Mutating a nanobody against the thioesterase THEM4

The target is a bacterial acyl-coenzyme A thioesterase, THEM4: MSASNRVSDTANPSVDLSGEEGWNEFDAPSLVGDSLRFVSGEPDGNRFRTRYYRDAEQHLHARIWFGPETEGPPGHAHGGSIAAVMDEALGLAAWAAGYPIVVGNLNVSFRAMLPIKKVVTLESQVVSVEGRKVMIHGKLFCDEETVYAEGQCLCITIPGR

The starting binder is a 123-residue nanobody: EVQLVESGGGLVQPGGSLRLSCAASGFTFDDYAMSWVRQAPGKGLEWVATIFSDGEITDYVDSVQGRFTISRDNAKKSLYLQMNSLRAEDTAVYYCARPRFRVEDNGGDNPKRGQGTLVTVSS

Computed backbone of the complex, before any changes:
Amino acid sequence: MSASNRVSDTANPSVDLSGEEGWNEFDAPSLVGDSLRFVSGEPDGNRFRTRYYRDAEQHLHARIWFGPETEGPPGHAHGGSIAAVMDEALGLAAWAAGYPIVVGNLNVSFRAMLPIKKVVTLESQVVSVEGRKVMIHGKLFCDEETVYAEGQCLCITIPGR
Amino acid sequence: EVQLVESGGGLVQPGGSLRLSCAASGFTFDDYAMSWVRQAPGKGLEWVATIFSDGEITDYVDSVQGRFTISRDNAKKSLYLQMNSLRAEDTAVYYCARPRFRVEDNGGDNPKRGQGTLVTVSS
């Protein structure tokens, strides 16, 4: 077996999605059920691997691996895959803060090309609440210096279950 | 200006109960999710429970699930935490909290939580 066969190596890489001190794993499926299938539904797959966290102030954090099946430009994630992650994560940021919502508008700005096979971090915050409107801002980045994307999400609260 | 005032803490034996209250003013209470957070001696801040803005969905940290009940009364602008089957590890200062927004960090609404109320569970 040659060392150049990368399919098996990339099909099941060990991916470190661990968080930071003060982050508690957020059990998104218990709140939103099956609505996570598109992005987070294949936790051992080659498209996305995600782990969501909530801190003591209810801000949502995430570690997100963009796998080889997200490739658009050579070696980098397709913009649509970045937008899909932002849609899920910013909606979950509202849920994590205690606002049951659906997304009404998503704006994504692409700041740098995001390499595939890389774990990146999402941070998010609720910017404002006014009646049923919840505005969320978030960004995808690595380290302190590289921002890959920023998003703004208008979320609309819905009645509880 | 936002004010959150907690009350109802005290000394209680293991297995006992307490009810915490929080009076809120200075913001549209009904629009916001509200939380209880706590800080045990020598520990960092720990999230305990959230009641969602709809007033119906609730979420709890695993260690209190089934023992604590968060509730709110929007007419009274009040948040509550009913604590049953108390354990020594529940000993902490408990805070009523509203999530901090980035806009508010620029000198908008504060505080994000009140002064706290001490709960001591000791035999």

The site on the target centers on a helix end and the loop after it, from Trp95 to Pro100. Around it lie Leu31, a polar stretch from Arg54 to His59, a strand from Gln125 to Val129, and the tail from Ile158 to Arg161. Numbering runs sequentially along each chain, not by an antibody scheme.

All structures and changes in binding here are computed, not measured. Each step makes one mutation in the incumbent, the best binder so far.

1. Ile57, in the binder's CDR2 loop, rests against target Pro100. True or false: Ile57 to Tyr strengthens binding? Result: False; predicted binding gets far weaker, and Ile57 stays. The variant has no reliable pose, so there are no new contacts to inspect. A broad, rigid ring may fit poorly here.

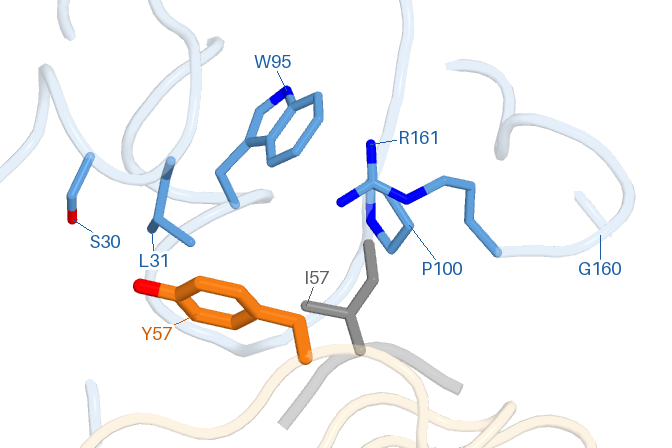
Ile57 to Tyr, with the old side chain gray, the new one orange, and target residues including Leu31, Trp95 and Pro100 blue. Here and below, any dashes link polar atoms that lie close in one sampled model; some don't hold up in repeat predictions, and the text doesn't count them.

2. Ala33, in CDR1, touches target Gly98 and Tyr99, and its backbone hydrogen bonds to that tyrosine. Would Ala33 to Gly be a step backward? Result: No, a predicted step forward, and the variant becomes the incumbent. Glycine keeps the backbone bond. Target Gln58 loses hydrogen bonds from binder Trp47 and Thr50 but gains contact with binder Ser35. Removing the methyl group probably lets a crowded surface settle.

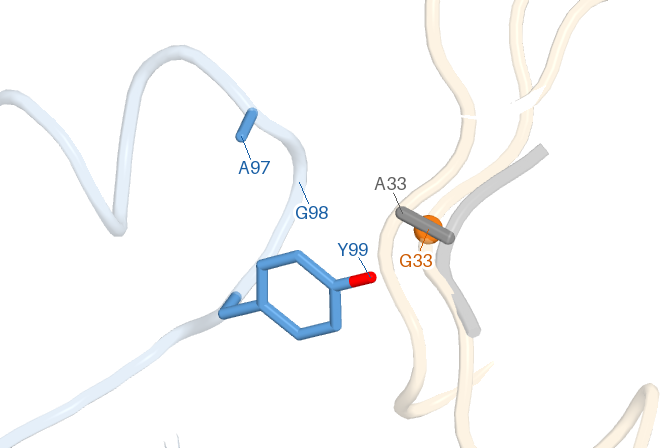
Ala33 to Gly, beside target Ala97, Gly98 and Tyr99.

3. Thr50, in CDR2, only grazes target Arg54, Gln58, Ala97 and Gly98. Would a Thr50 to Glu variant lose grip on the target? Result: Yes, its modelled grip loosens greatly, so Thr50 remains. No convincing complex emerges. Despite the nearby arginine, there may be too little room or water for a longer, charged side chain.

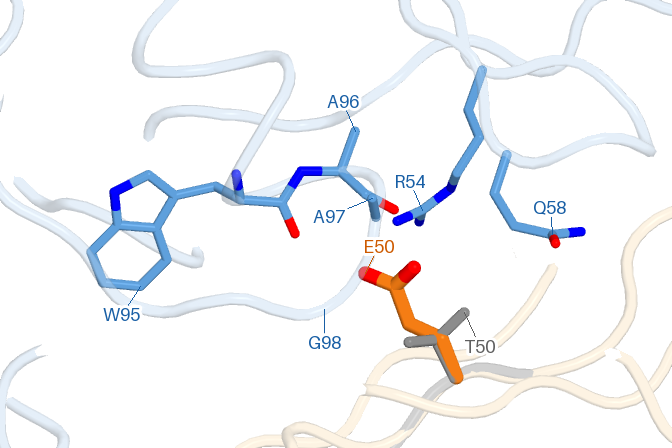
Thr50 to Glu, laid onto the earlier design's pose, near target Arg54, Gln58, Ala97 and Gly98.

4. Ser53, in CDR2, lies against target Tyr99 and shares a backbone hydrogen bond with target Gly98. Is it true that Ser53 to Gln would impair recognition? Result: True, predicted recognition is badly impaired, and the incumbent stands. The binder cannot be placed with confidence. Perhaps the long, flexible side chain brings a polar amide to a surface that offers it no partner.

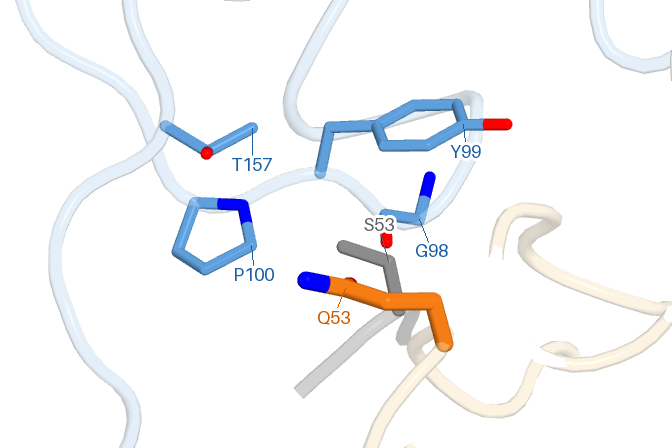
Ser53 to Gln, with target Gly98, Tyr99, Pro100 and Thr157.

5. Binder Gly33 holds target Tyr99 through a backbone hydrogen bond. What is the net effect of changing Gly33 to Lys? Result: A large net loss in predicted binding, so glycine stays. No dependable pose is found. Where even alanine seems crowded, a long, charged lysine probably has nowhere to go.

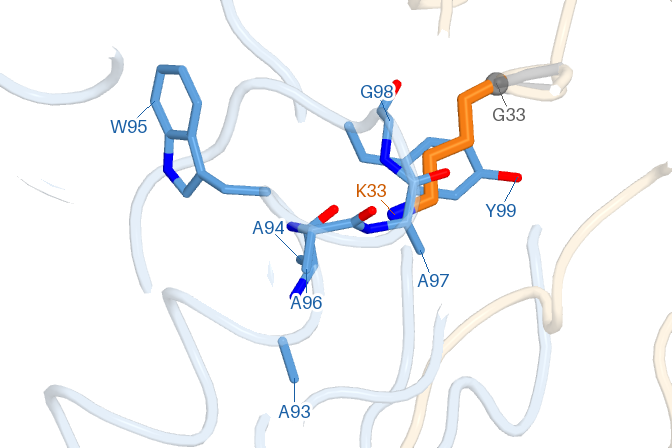
Gly33 to Lys, laid onto the earlier design's pose, with target residues Ala93 through Tyr99.

6. In the incumbent, Ile57 touches both Trp95 and Pro100 of the target. True or false: Ile57 to Leu improves binding? Result: False; computed binding is essentially unchanged, and isoleucine is retained. Leucine meets the same partners, while binder Arg100 loses its packing against target His59. The two isomers appear to cover this nonpolar patch about equally well.

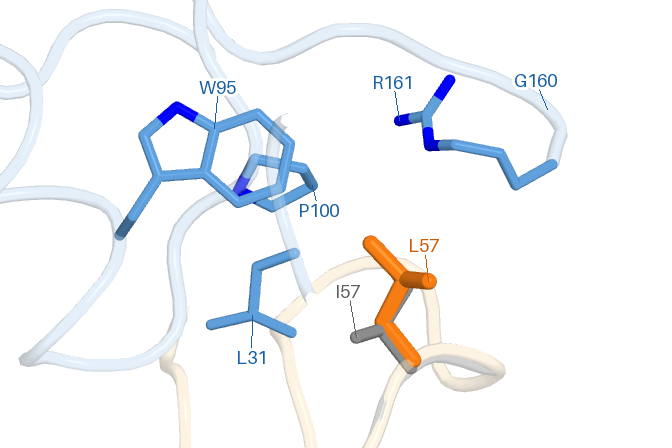
Ile57 to Leu, near target Leu31, Trp95 and Pro100.

7. Phe101, in CDR3, lies across Val126, Val127 and Val129 of the target strand. Would Phe101 to Ile set the binder back? Result: No, predicted binding improves, and Ile101 joins the incumbent. It contacts target Val126 and Ser128, although binder Arg100 loses a backbone hydrogen bond to target His59. A compact, beta-branched side chain may suit an extended backbone running beside a strand.

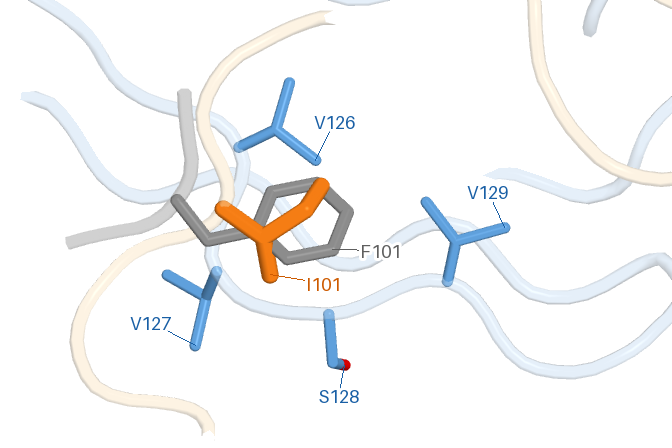
Phe101 to Ile, along target Val126, Val127, Ser128 and Val129.

8. Phe52, in CDR2, nestles among target Leu31, Trp95, Gly98, Tyr99 and Pro100. Would Phe52 to Trp loosen the binder's grip? Result: Yes, the expected grip is much looser, and Phe52 is kept. The variant finds no trustworthy binding position. This largely hydrophobic pocket probably fits a phenyl ring too closely to accept the larger indole.

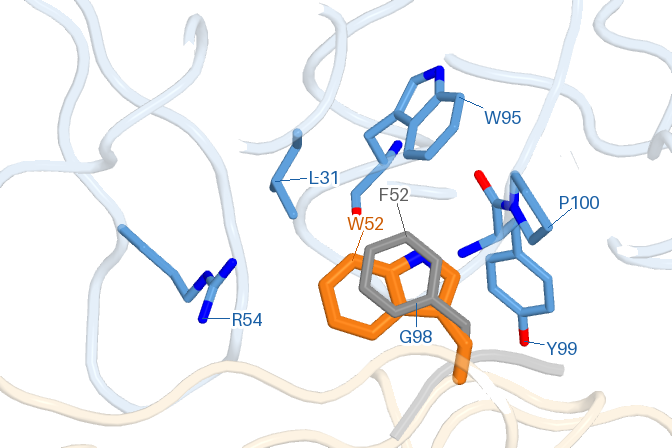
Phe52 to Trp, among target Leu31, Trp95, Gly98, Tyr99 and Pro100.

9. Asp59, in CDR2, forms a salt bridge with target Arg54. The claim is that Asp59 to Lys would impair recognition. True? Result: True, modelled recognition suffers severely, so Asp59 stays. The pose becomes uncertain. The likely cause is charge reversal, which replaces an attraction with two positive groups facing each other.

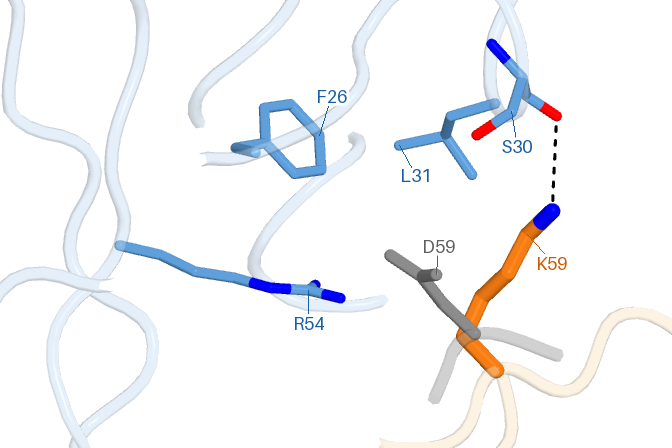
Asp59 to Lys, with target Phe26, Ser30, Leu31 and Arg54.

10. Binder Pro99, in CDR3, sits against target Ala97. What does Pro99 to Leu do to binding overall? Result: A large predicted loss, leaving the incumbent as it is. There is no credible complex to examine. Proline restricts the backbone, so replacing it may disturb the shape of CDR3 as well as adding bulk.

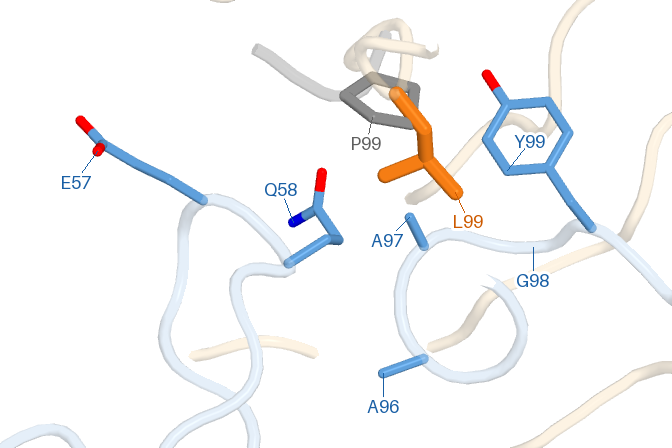
Pro99 to Leu, laid onto the earlier design's pose, near target Glu57, Gln58 and Ala97.

11. Binder Ser53 still touches target Tyr99 and bonds to the backbone of target Gly98. True or false: Ser53 to Tyr strengthens binding? Result: False; predicted binding is about the same, and serine stays. Tyrosine keeps both contacts and reaches target Pro100. Binder Asp31 and Trp47 gain backbone hydrogen bonds, while binder Tyr32 and Asp54 lose contacts. A large ring apparently fits, but the gains and losses seem to cancel.

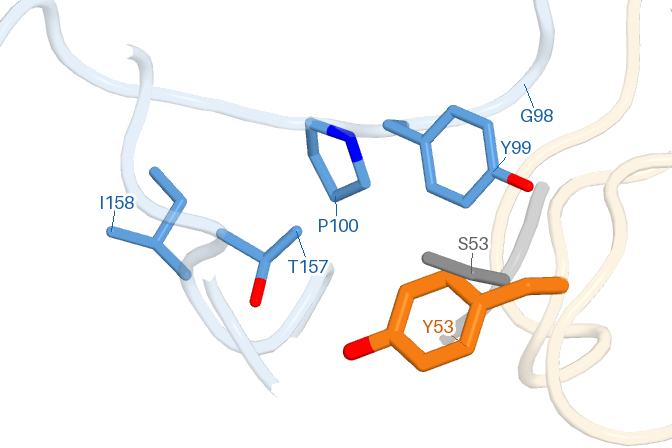
Ser53 to Tyr, beside target Gly98, Tyr99 and Pro100.

12. The incumbent's Ser53 thus keeps its contacts with target Gly98 and Tyr99. Would Ser53 to Val be a step backward? Result: No, a computed step forward, and Val53 is adopted. Both contacts persist. Binder Asp31 gains a backbone hydrogen bond to target Tyr99 and binder Asp59 meets target Leu31, though binder Tyr32, Asp54 and Ile57 shed some packing. Short, nonpolar valine may sit against the tyrosine ring better than serine or glutamine.

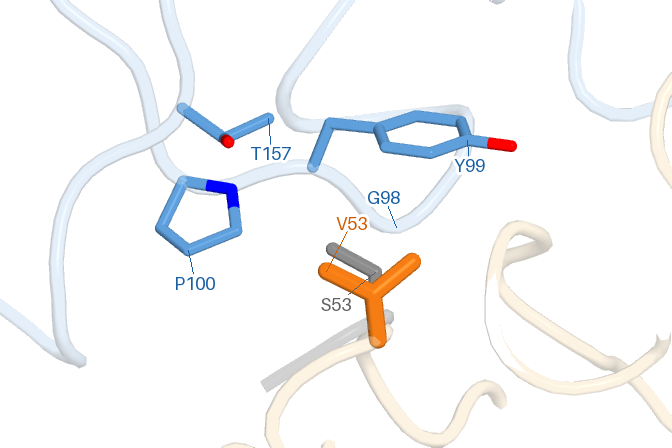
Ser53 to Val, with target Gly98, Tyr99, Pro100 and Thr157.

13. Val103, in CDR3, touches target Val127, and their backbones share a hydrogen bond. Would a Val103 to Leu variant lose grip? Result: No, its predicted grip stays about the same, and Val103 remains. Leucine reproduces both interactions, suggesting that the backbone pairing matters more here than the exact shape of the side chain.

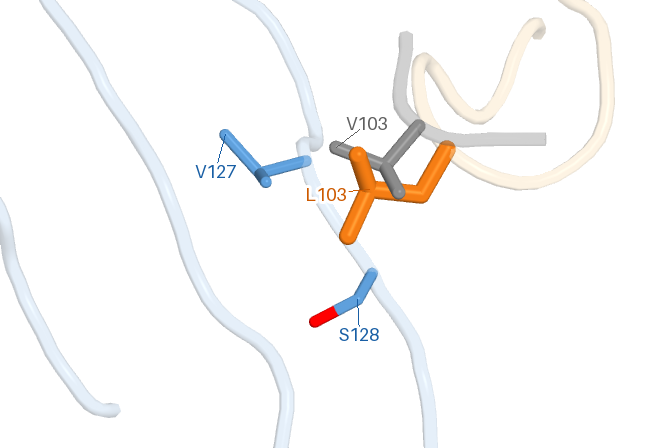
Val103 to Leu, next to target Val127 and Ser128.

14. Binder Ile57 now contacts target Pro100 and Gly160. Is it true that Ile57 to Arg would impair recognition? Result: Not true; recognition is predicted to improve, making this the incumbent. Arginine lies against target Trp95, Pro100 and Ile158 and hydrogen bonds to the backbone of target Pro159. Binder Glu56 also gains a bond to the backbone of target Arg161. A flexible stem with a polar tip probably serves both the nonpolar patch and the tail, outweighing the like charge of nearby target Arg161.

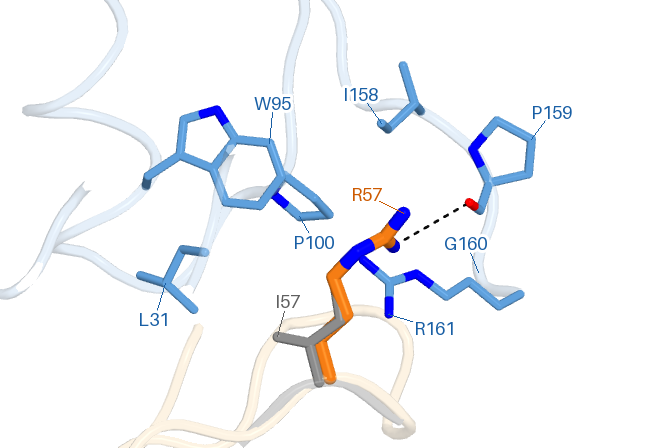
Ile57 to Arg, with target Trp95, Pro100, Ile158, Pro159 and Arg161.

15. Arg102, in CDR3, hydrogen bonds to target Gln125, pairs backbones with target Val126 and touches target Val127. What is the net effect of Arg102 to Val? Result: Essentially none on modelled binding, so Arg102 stays. Valine trades the Gln125 bond for packing and adds a backbone bond with target Val127, while binder Ile101 reaches target Val129. Better strand pairing may offset the lost polar contact.

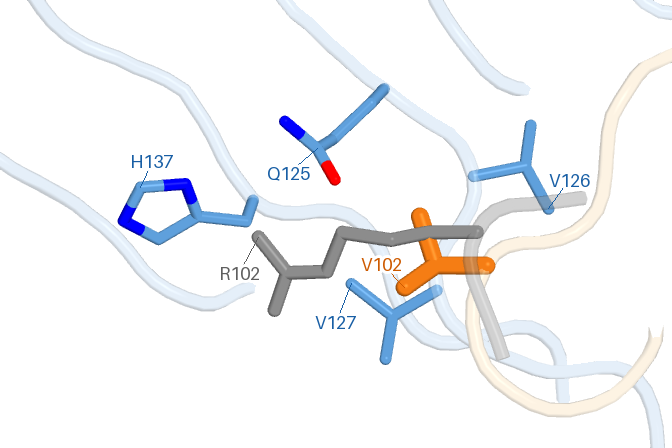
Arg102 to Val, near target Gln125, Val126, Val127 and His137.

16. Binder Pro99 still rests on target Ala97. True or false: Pro99 to Ile strengthens binding? Result: False; predicted binding gets weaker, and proline is kept. Isoleucine touches more of the target, at Gln58, His59, Ala97 and Val126, and binder Ile101 gains contact with target Val127. However, binder Trp47, Arg57 and Arg100 all give up interactions. As with leucine, extra bulk and a freer backbone may unsettle the wider fit.

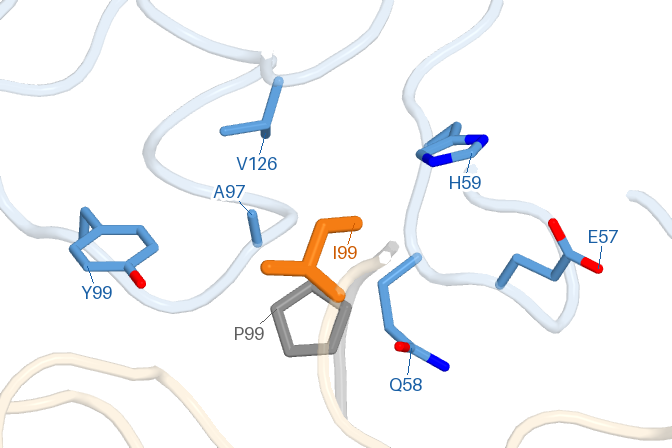
Pro99 to Ile, among target Gln58, His59, Ala97 and Val126.

17. Glu56, in CDR2, touches target Gly160 and hydrogen bonds to the backbone of target Arg161. Would Glu56 to Ser be a setback? Result: Yes, computed binding worsens, and Glu56 remains. Serine only brushes target Gly160. Binder Asp54 and Arg57 find new bonds to the target backbone, but that arginine leaves target Pro100. Serine is probably too short to hold the tail.

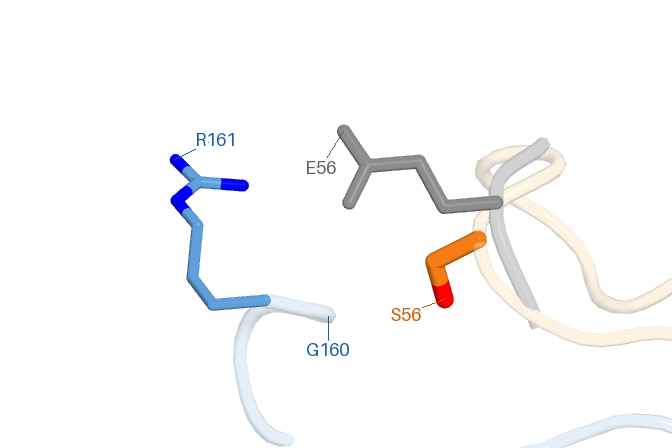
Glu56 to Ser, beside target Gly160 and Arg161.

18. Binder Gly33 now makes only glancing contact with target Ala97, Gly98 and Tyr99. Would Gly33 to Ala cost the binder its grip? Result: Yes, the predicted grip loosens sharply, and glycine stays. Alanine presses on target Gly98 and Tyr99, with a backbone bond to the latter. Binder Trp47 regains target Gln58 but loses its bond to target Asn24, and binder Asp31 and Leu45 also lose contacts. The methyl group seems to act as a wedge that shifts the whole binder.

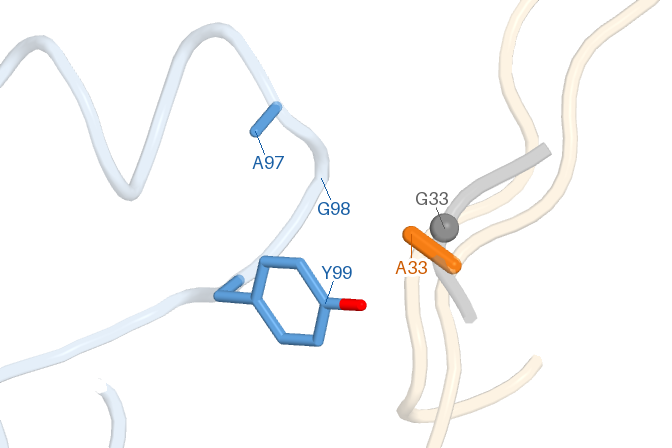
Gly33 to Ala, with target Ala97, Gly98 and Tyr99.

The best design carries Ala33 to Gly, Ser53 to Val, Ile57 to Arg and Phe101 to Ile. It is predicted to bind far better than the start, with a confidently modelled interface.

Its sequence is: EVQLVESGGGLVQPGGSLRLSCAASGFTFDDYGMSWVRQAPGKGLEWVATIFVDGERTDYVDSVQGRFTISRDNAKKSLYLQMNSLRAEDTAVYYCARPRIRVEDNGGDNPKRGQGTLVTVSS

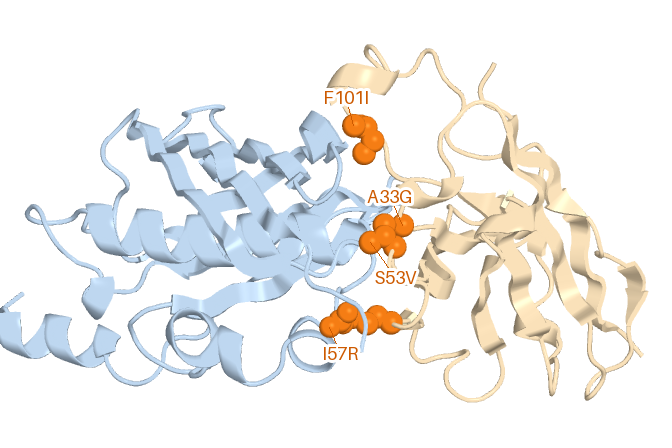
The whole final complex, with the target pale blue, the binder pale orange and the side chains that differ from the start as orange spheres.

So what does this target want from a binder? At the central loop, the predictions favor a close fit: phenylalanine at binder position 52 to fill the pocket, glycine at 33 to leave room, valine at 53 against target Tyr99, and proline at 99 against target Ala97.

Around that core, they favor well-placed polar groups. Binder Asp59 pairs with target Arg54, and the long side chains of binder Glu56 and Arg57 reach the backbone of the target's tail. Binder Arg100 and Lys112 form modelled salt bridges with target Glu57, though no step tests them. Along the target strand, isoleucine is preferred to phenylalanine at binder position 101, while 102 and 103 bond through their backbones and tolerate the substitutions tried.

The predictions argue against adding a side chain at binder position 33, enlarging Phe52, shortening Glu56, reversing the charge of Asp59 or swapping Pro99 for a bulky hydrophobic residue. They also disfavor glutamate at 50, glutamine at 53 and tyrosine at 57. A residue that touches more of the target can still lower predicted binding, so each mutation is best judged across the whole interface.